Interviewer: The target is a DUF2344 domain-containing protein from an unclassified Candidatus Omnitrophota bacterium, possibly just one domain of it: MKLEVVFCKKGRLRYISHLDIVRLFQRAVRRSGVNVTLSQGFTPHYKIGFSNALKLGVESEGENSIFSIDGWIGQEEFKKRINEKLPEGVKIISCKKRF

The starting binder is a nanobody: QVQLVESGGGLVQAGGSLRLSCAASGFTVSKYDIYWYRQAPGKEREWVAAIYAGGSPLEYADSVKGRFTISRDNAKNTVYLQMNSLKPEDTAVYYCYVSVGSEYWGQGTQVTVSA

Predicted complex (target, then binder):
Amino acid sequence: MKLEVVFCKKGRLRYISHLDIVRLFQRAVRRSGVNVTLSQGFTPHYKIGFSNALKLGVESEGENSIFSIDGWIGQEEFKKRINEKLPEGVKIISCKKRF
Amino acid sequence: QVQLVESGGGLVQAGGSLRLSCAASGFTVSKYDIYWYRQAPGKEREWVAAIYAGGSPLEYADSVKGRFTISRDNAKNTVYLQMNSLKPEDTAVYYCYVSVGSEYWGQGTQVTVSA
Repeated sequence: MKLEVVFCKKGRLRYISHLDIVRLFQRAVRRSGVNVTLSQGFTPHYKIGFSNALKLGVESEGENSIFSIDGWIGQEEFKKRINEKLPEGVKIISCKKRF
Repeated sequence: QVQLVESGGGLVQAGGSLRLSCAASGFTVSKYDIYWYRQAPGKEREWVAAIYAGGSPLEYADSVKGRFTISRDNAKNTVYLQMNSLKPEDTAVYYCYVSVGSEYWGQGTQVTVSA
């Protein structure tokens, strides 16, 4: 399944690089136990699609991303598990299933 | 080696009950999210129920909510699907599924509900 995810950045973390955001989410997913789909190949990574970094600096909007999930997870359980592993200043604010 | 073996399927009349078992080996059921799926003839495999590693909440597809109950016995390393008030549309092969680095499916167990 796929989840359309909106997250925000607050304080000093809203200005960190796109690559640092990617690494932050990769670590949070690994620690969360959420079954985000792994890429194929010799160096697998979690399949998380991000918008470009310019949208990350816009305070009036959350950032959009898409998580590919193995199996099933409820929207509230997904938010809970990932948010528990995110640093202060980054938070998933909503998600919805995309079929 | 991760393995999942389903059992408990069979032929039952509408309104009847069955309990499916998923015996797991190669991983601890309480450490992973575990799912039941089903596939009716000519249809895509669909999600039915989930039990999370933490044991709650339990999650169900709308079509089975209130009739089916997922549970587990950690001592037996086994996940169950109690199916009550069965309907002909519940006829399918039922699979348990886990992602433990890779995706693993059981062989499936046939459930047939006659009118």

Where do they meet?

Designer: Mostly at target loops around N35 and D70 to G74, plus the helical residues E77 and R81. Binder Y35, Y52 and Y97 hydrogen-bond to the loop backbone, binder W47 rests against target W72, and binder D33 pairs with target R81. Numbering is sequential along each chain, not an antibody scheme. Every structure and effect here is computed rather than measured. Each trial edits the parent, meaning the best design so far.

Interviewer: Start with Y35S, in CDR1. Is binding increased, decreased or unchanged?

Designer: Sharply decreased, in the prediction. The tyrosine lies against target G71 and W72 and hydrogen-bonds to the W72 backbone. With serine, no reliable pose emerges. It keeps a hydroxyl but is probably too short to reach.

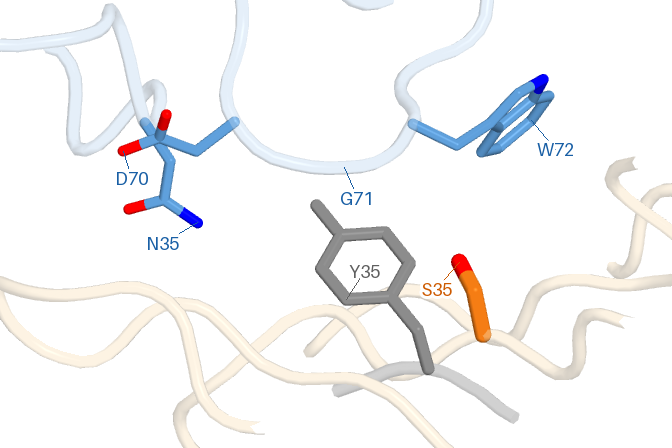
Y35S near target N35, D70, G71 and W72, with the old side chain gray, the new one orange and target residues blue. Here and below, any dashes link polar atoms that lie close in one sampled model; some don't hold up in repeat predictions, and the text doesn't count them.

Interviewer: I only have budget for edits that improve binding. Does D33W qualify?

Designer: It doesn't; predicted binding falls steeply. This CDR1 aspartate forms a salt bridge with target R81. Tryptophan is bulky and uncharged, so it cannot replace that pairing, and the complex becomes uncertain.

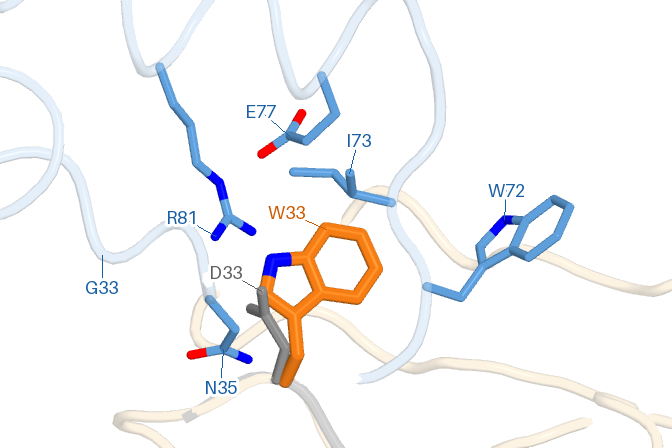
D33W laid onto the parent's pose, near target W72, E77 and R81.

Interviewer: Does I34M, next door, leave affinity intact?

Designer: Predicted affinity actually increases, so this becomes the parent. Neither residue touches the target consistently, so contacts don't explain the gain. Methionine might alter the packing beneath CDR1, but that is a guess.

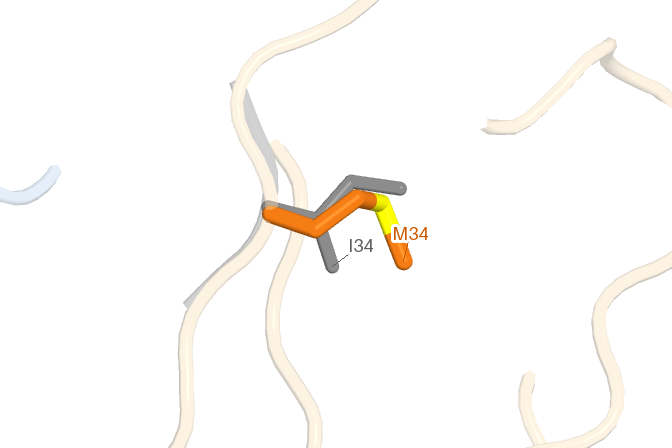
I34M, with no target residue close enough to be drawn.

Interviewer: How would you classify Y52R, in CDR2?

Designer: As a large decrease in modelled binding. The tyrosine sits against target I73 and E77 and hydrogen-bonds to the G74 backbone. Arginine could in principle pair with E77, yet no dependable pose appears. A flexible, charged chain seems a poor substitute for the ring.

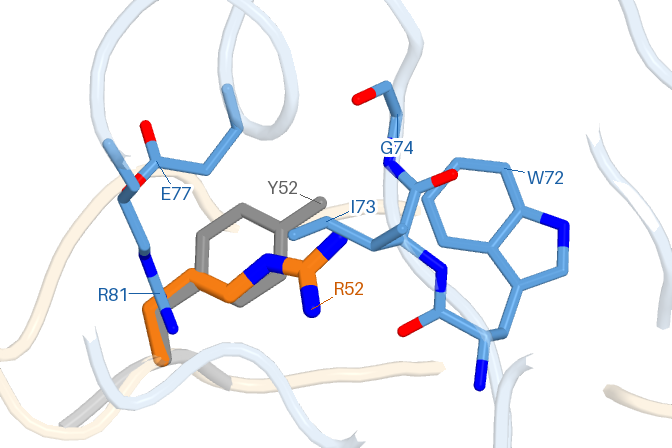
Y52R laid onto the parent's pose, near target I73, G74, E77 and R81.

Interviewer: Does S99M, in CDR3, earn a place in the budget?

Designer: No, expected binding goes far down. Serine touches target N35 and hydrogen-bonds to target D70. Methionine has no hydrogen-bond donor for that carboxylate, which may be why the prediction settles on no clear pose.

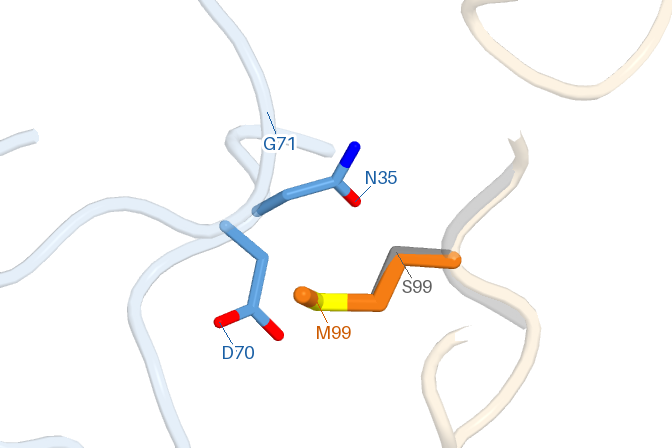
S99M laid onto the parent's pose, near target N35, D70 and G71.

Interviewer: Is affinity preserved with Y52V?

Designer: No, computed affinity drops heavily, and the binder's placement is uncertain. Valine is hydrophobic, but it probably cannot span target I73 and E77 as tyrosine does, and it has no hydroxyl for the G74 backbone.

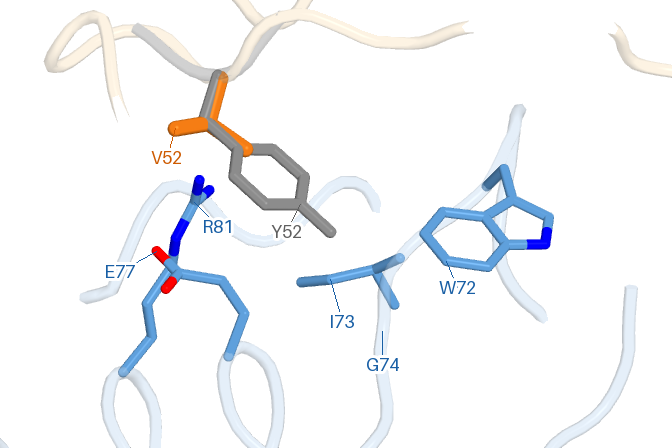
Y52V laid onto the parent's pose, near target I73, G74 and E77.

Interviewer: With S99R, does binding go up, go down or stay level?

Designer: Up, by prediction, and the edit is carried forward. Arginine keeps the contact with target N35, turns serine's hydrogen bond with D70 into a salt bridge, and adds a hydrogen bond to the target's V36 backbone. Its long, positive side chain suits an acid with backbone carbonyls nearby. Binder Y97 loses its hydrogen bond to target G71, but the trade appears worthwhile.

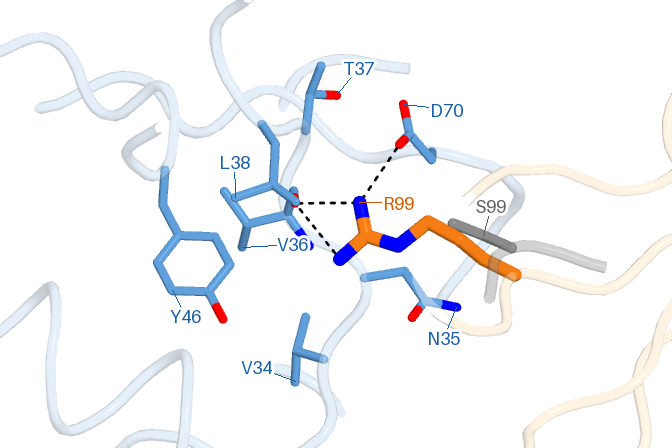
S99R near target N35, V36 and D70.

Interviewer: Does Y35Q qualify as an improvement?

Designer: It qualifies; modelled binding goes up, and the parent now carries I34M+Y35Q+S99R. Like tyrosine, glutamine lies against target W72 and hydrogen-bonds to its backbone. The changes are around it: binder Y37 gains a hydrogen bond to that backbone, binder A50 meets W72, and binder Y97 regains its bond to target G71. My inference is that glutamine has the reach serine lacks, while being slim enough to let its neighbours settle closer.

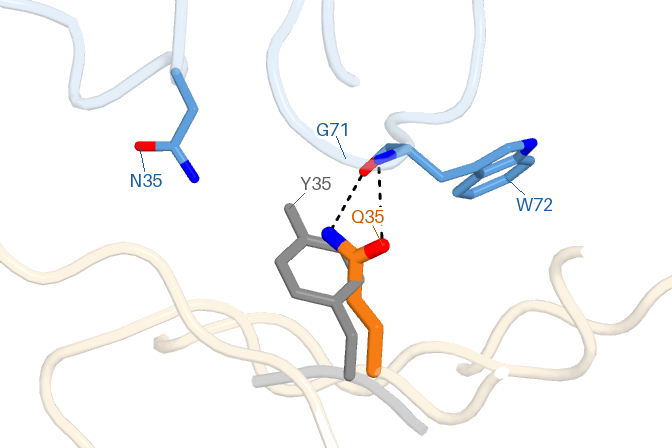
Y35Q near target N35, G71 and W72.

Interviewer: Does affinity hold with E103M, in CDR3?

Designer: No, predicted affinity drops a long way. Glutamate lies against target D70, putting two negative charges close together. Methionine keeps the contact and removes that apparent repulsion, so the contacts don't account for the loss. Nearby like charges aren't automatically a defect.

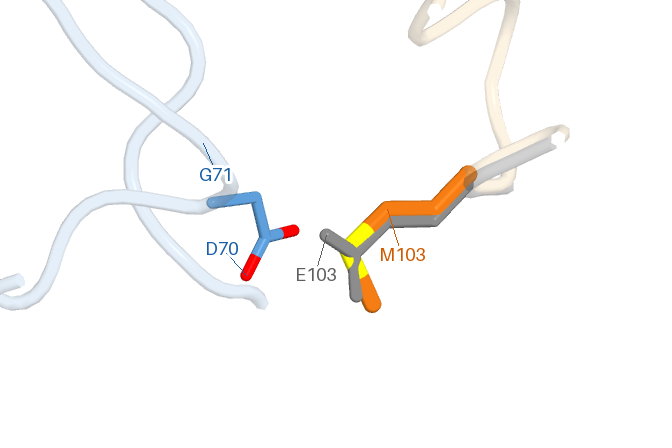
E103M near target D70 and G71.

Interviewer: Which way does Y97T move binding?

Designer: Strongly down in the prediction, with no trustworthy pose. This CDR3 tyrosine covers target G71 and hydrogen-bonds to its backbone. Glycine has no side chain, so a ring can approach closely. Threonine's hydroxyl probably falls well short.

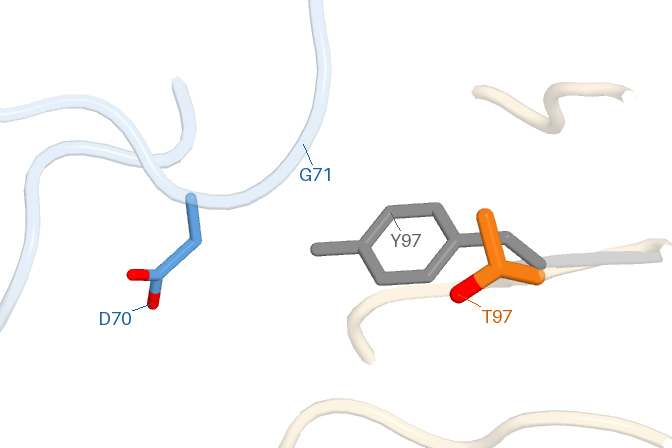
Y97T laid onto the parent's pose, near target D70 and G71.

Interviewer: Is E59L, in CDR2, worth the budget?

Designer: It isn't; computed binding falls sharply. Glutamate rests against target W72. Leucine might seem a natural partner for tryptophan, but the pose becomes unreliable. Glutamate's length or polarity may matter, though this one contact can't tell us which.

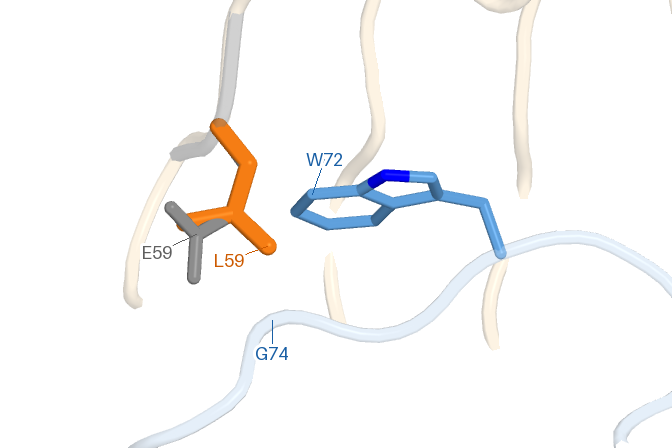
E59L laid onto the parent's pose, near target W72 and G74.

Interviewer: Does P57L leave affinity intact?

Designer: No, expected affinity drops, though less severely than with E59L. Proline and leucine both only graze target E77, but binder A50 loses its contact with target W72. Proline restricts the backbone, so it may help hold CDR2 in shape.

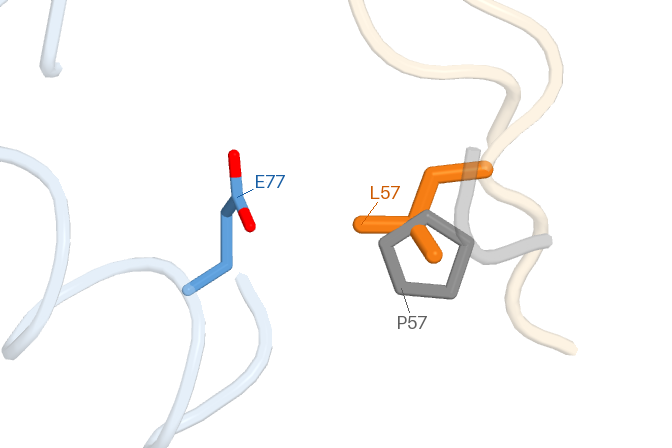
P57L near target E77.

Interviewer: Classify R99K for me: increased, decreased or unchanged?

Designer: Greatly decreased, as modelled. Lysine keeps the salt bridge with target D70 and the packing against N35 and D70, but loses the hydrogen bond to the V36 backbone. Charge alone seems insufficient. Arginine's branched tip can engage the acid and the backbone together, which lysine's single amine apparently cannot manage here.

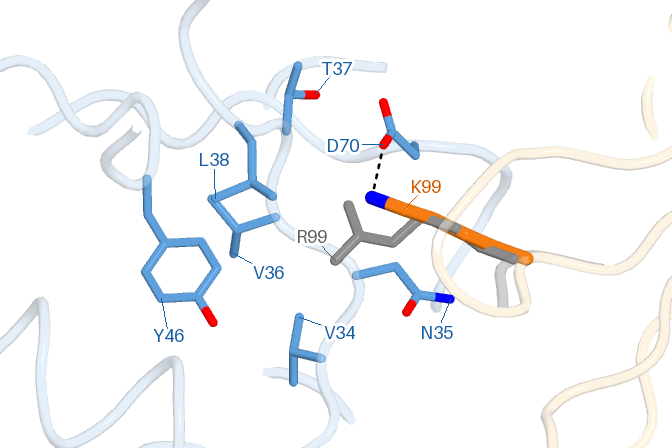
R99K near target N35, V36 and D70.

Interviewer: Would Y97F make my list of improvements?

Designer: It wouldn't; predicted binding goes far down, and no convincing pose remains. Phenylalanine keeps the ring but lacks the hydroxyl for bonding to the target's G71 backbone. Together with Y97T, that suggests both reach and hydroxyl matter. That bond can't be the whole story, since S99R improves the design while losing it.

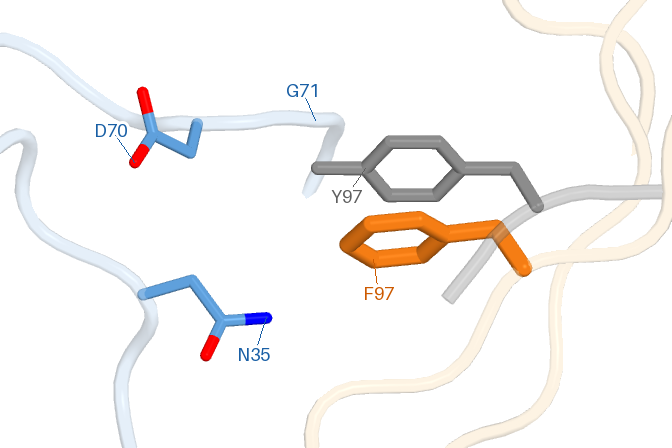
Y97F near target N35, D70 and G71.

Interviewer: Does affinity survive Y52L?

Designer: No, modelled affinity drops steeply, and the binder has no well-defined position. Leucine is larger than valine, but it still offers neither a flat ring for target I73 and E77 nor a hydrogen bond for G74. Hydrophobic bulk alone doesn't appear to serve.

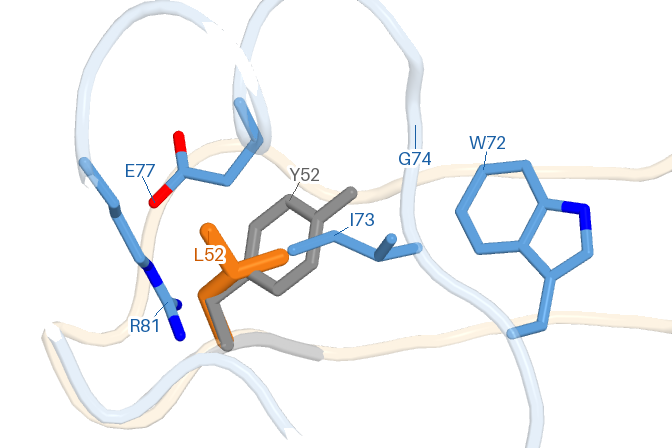
Y52L laid onto the parent's pose, near target I73, G74 and E77.

Interviewer: And Y52Q: up, down or level?

Designer: Far down, by prediction. The binder adopts a different pose, with glutamine against target W72 instead of tyrosine's partners I73, G74 and E77. Glutamine can hydrogen-bond, so the ring's shape probably matters too in holding the original arrangement.

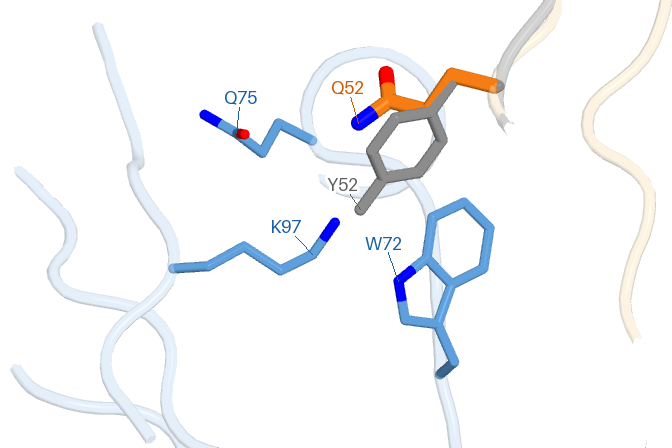
Y52Q with the parent laid onto the new pose, near target W72, Q75 and K97.

Interviewer: Does D33E qualify for the budget?

Designer: It doesn't; expected binding falls greatly, and the pose is in doubt. Glutamate keeps the charge that aspartate offers target R81 but adds a methylene. With D33W, that suggests the salt bridge needs a particular length as well as a negative charge.

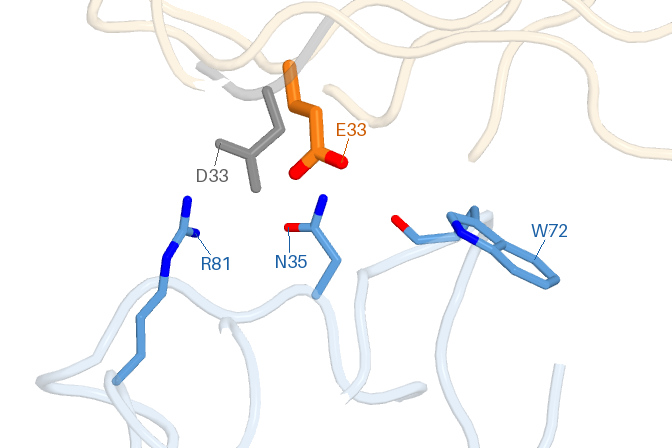
D33E near target N35, W72 and R81.

Interviewer: So which design is best overall?

Designer: I34M+Y35Q+S99R. Its predicted binding is far better than the starting design's, though the modelled interface is only moderately confident, and whether it really binds is unknown. Its sequence is: QVQLVESGGGLVQAGGSLRLSCAASGFTVSKYDMQWYRQAPGKEREWVAAIYAGGSPLEYADSVKGRFTISRDNAKNTVYLQMNSLKPEDTAVYYCYVRVGSEYWGQGTQVTVSA

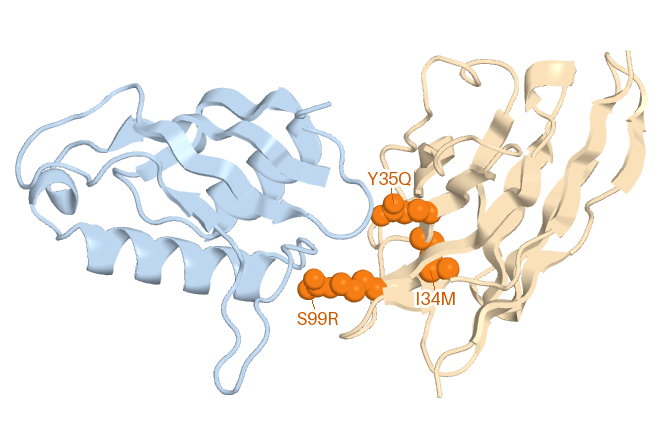
The whole final complex, with the target pale blue, the binder pale orange and side chains that differ from the start shown as orange spheres.

Interviewer: What does this target want from a binder?

Designer: The predictions favor side chains that can reach its exposed loop backbone and hydrogen-bond there. That means binder tyrosines at 52 and 97, for target G74 and G71, and glutamine at 35, which joins binder Y37 in bonding to target W72. Binder W47, A50 and E59 surround that tryptophan. Two salt bridges flank this patch: binder D33 with target R81, and binder R99 with target D70, the arginine also reaching the V36 backbone.

They also favor methionine at 34, proline at 57 and glutamate at 103, for reasons the contacts leave less clear. They argue against shortening the side chains that reach the backbone, putting hydrophobic residues in place of polar contacts, and assuming that similar residues are interchangeable: D33E, Y97F and R99K all carry large predicted losses.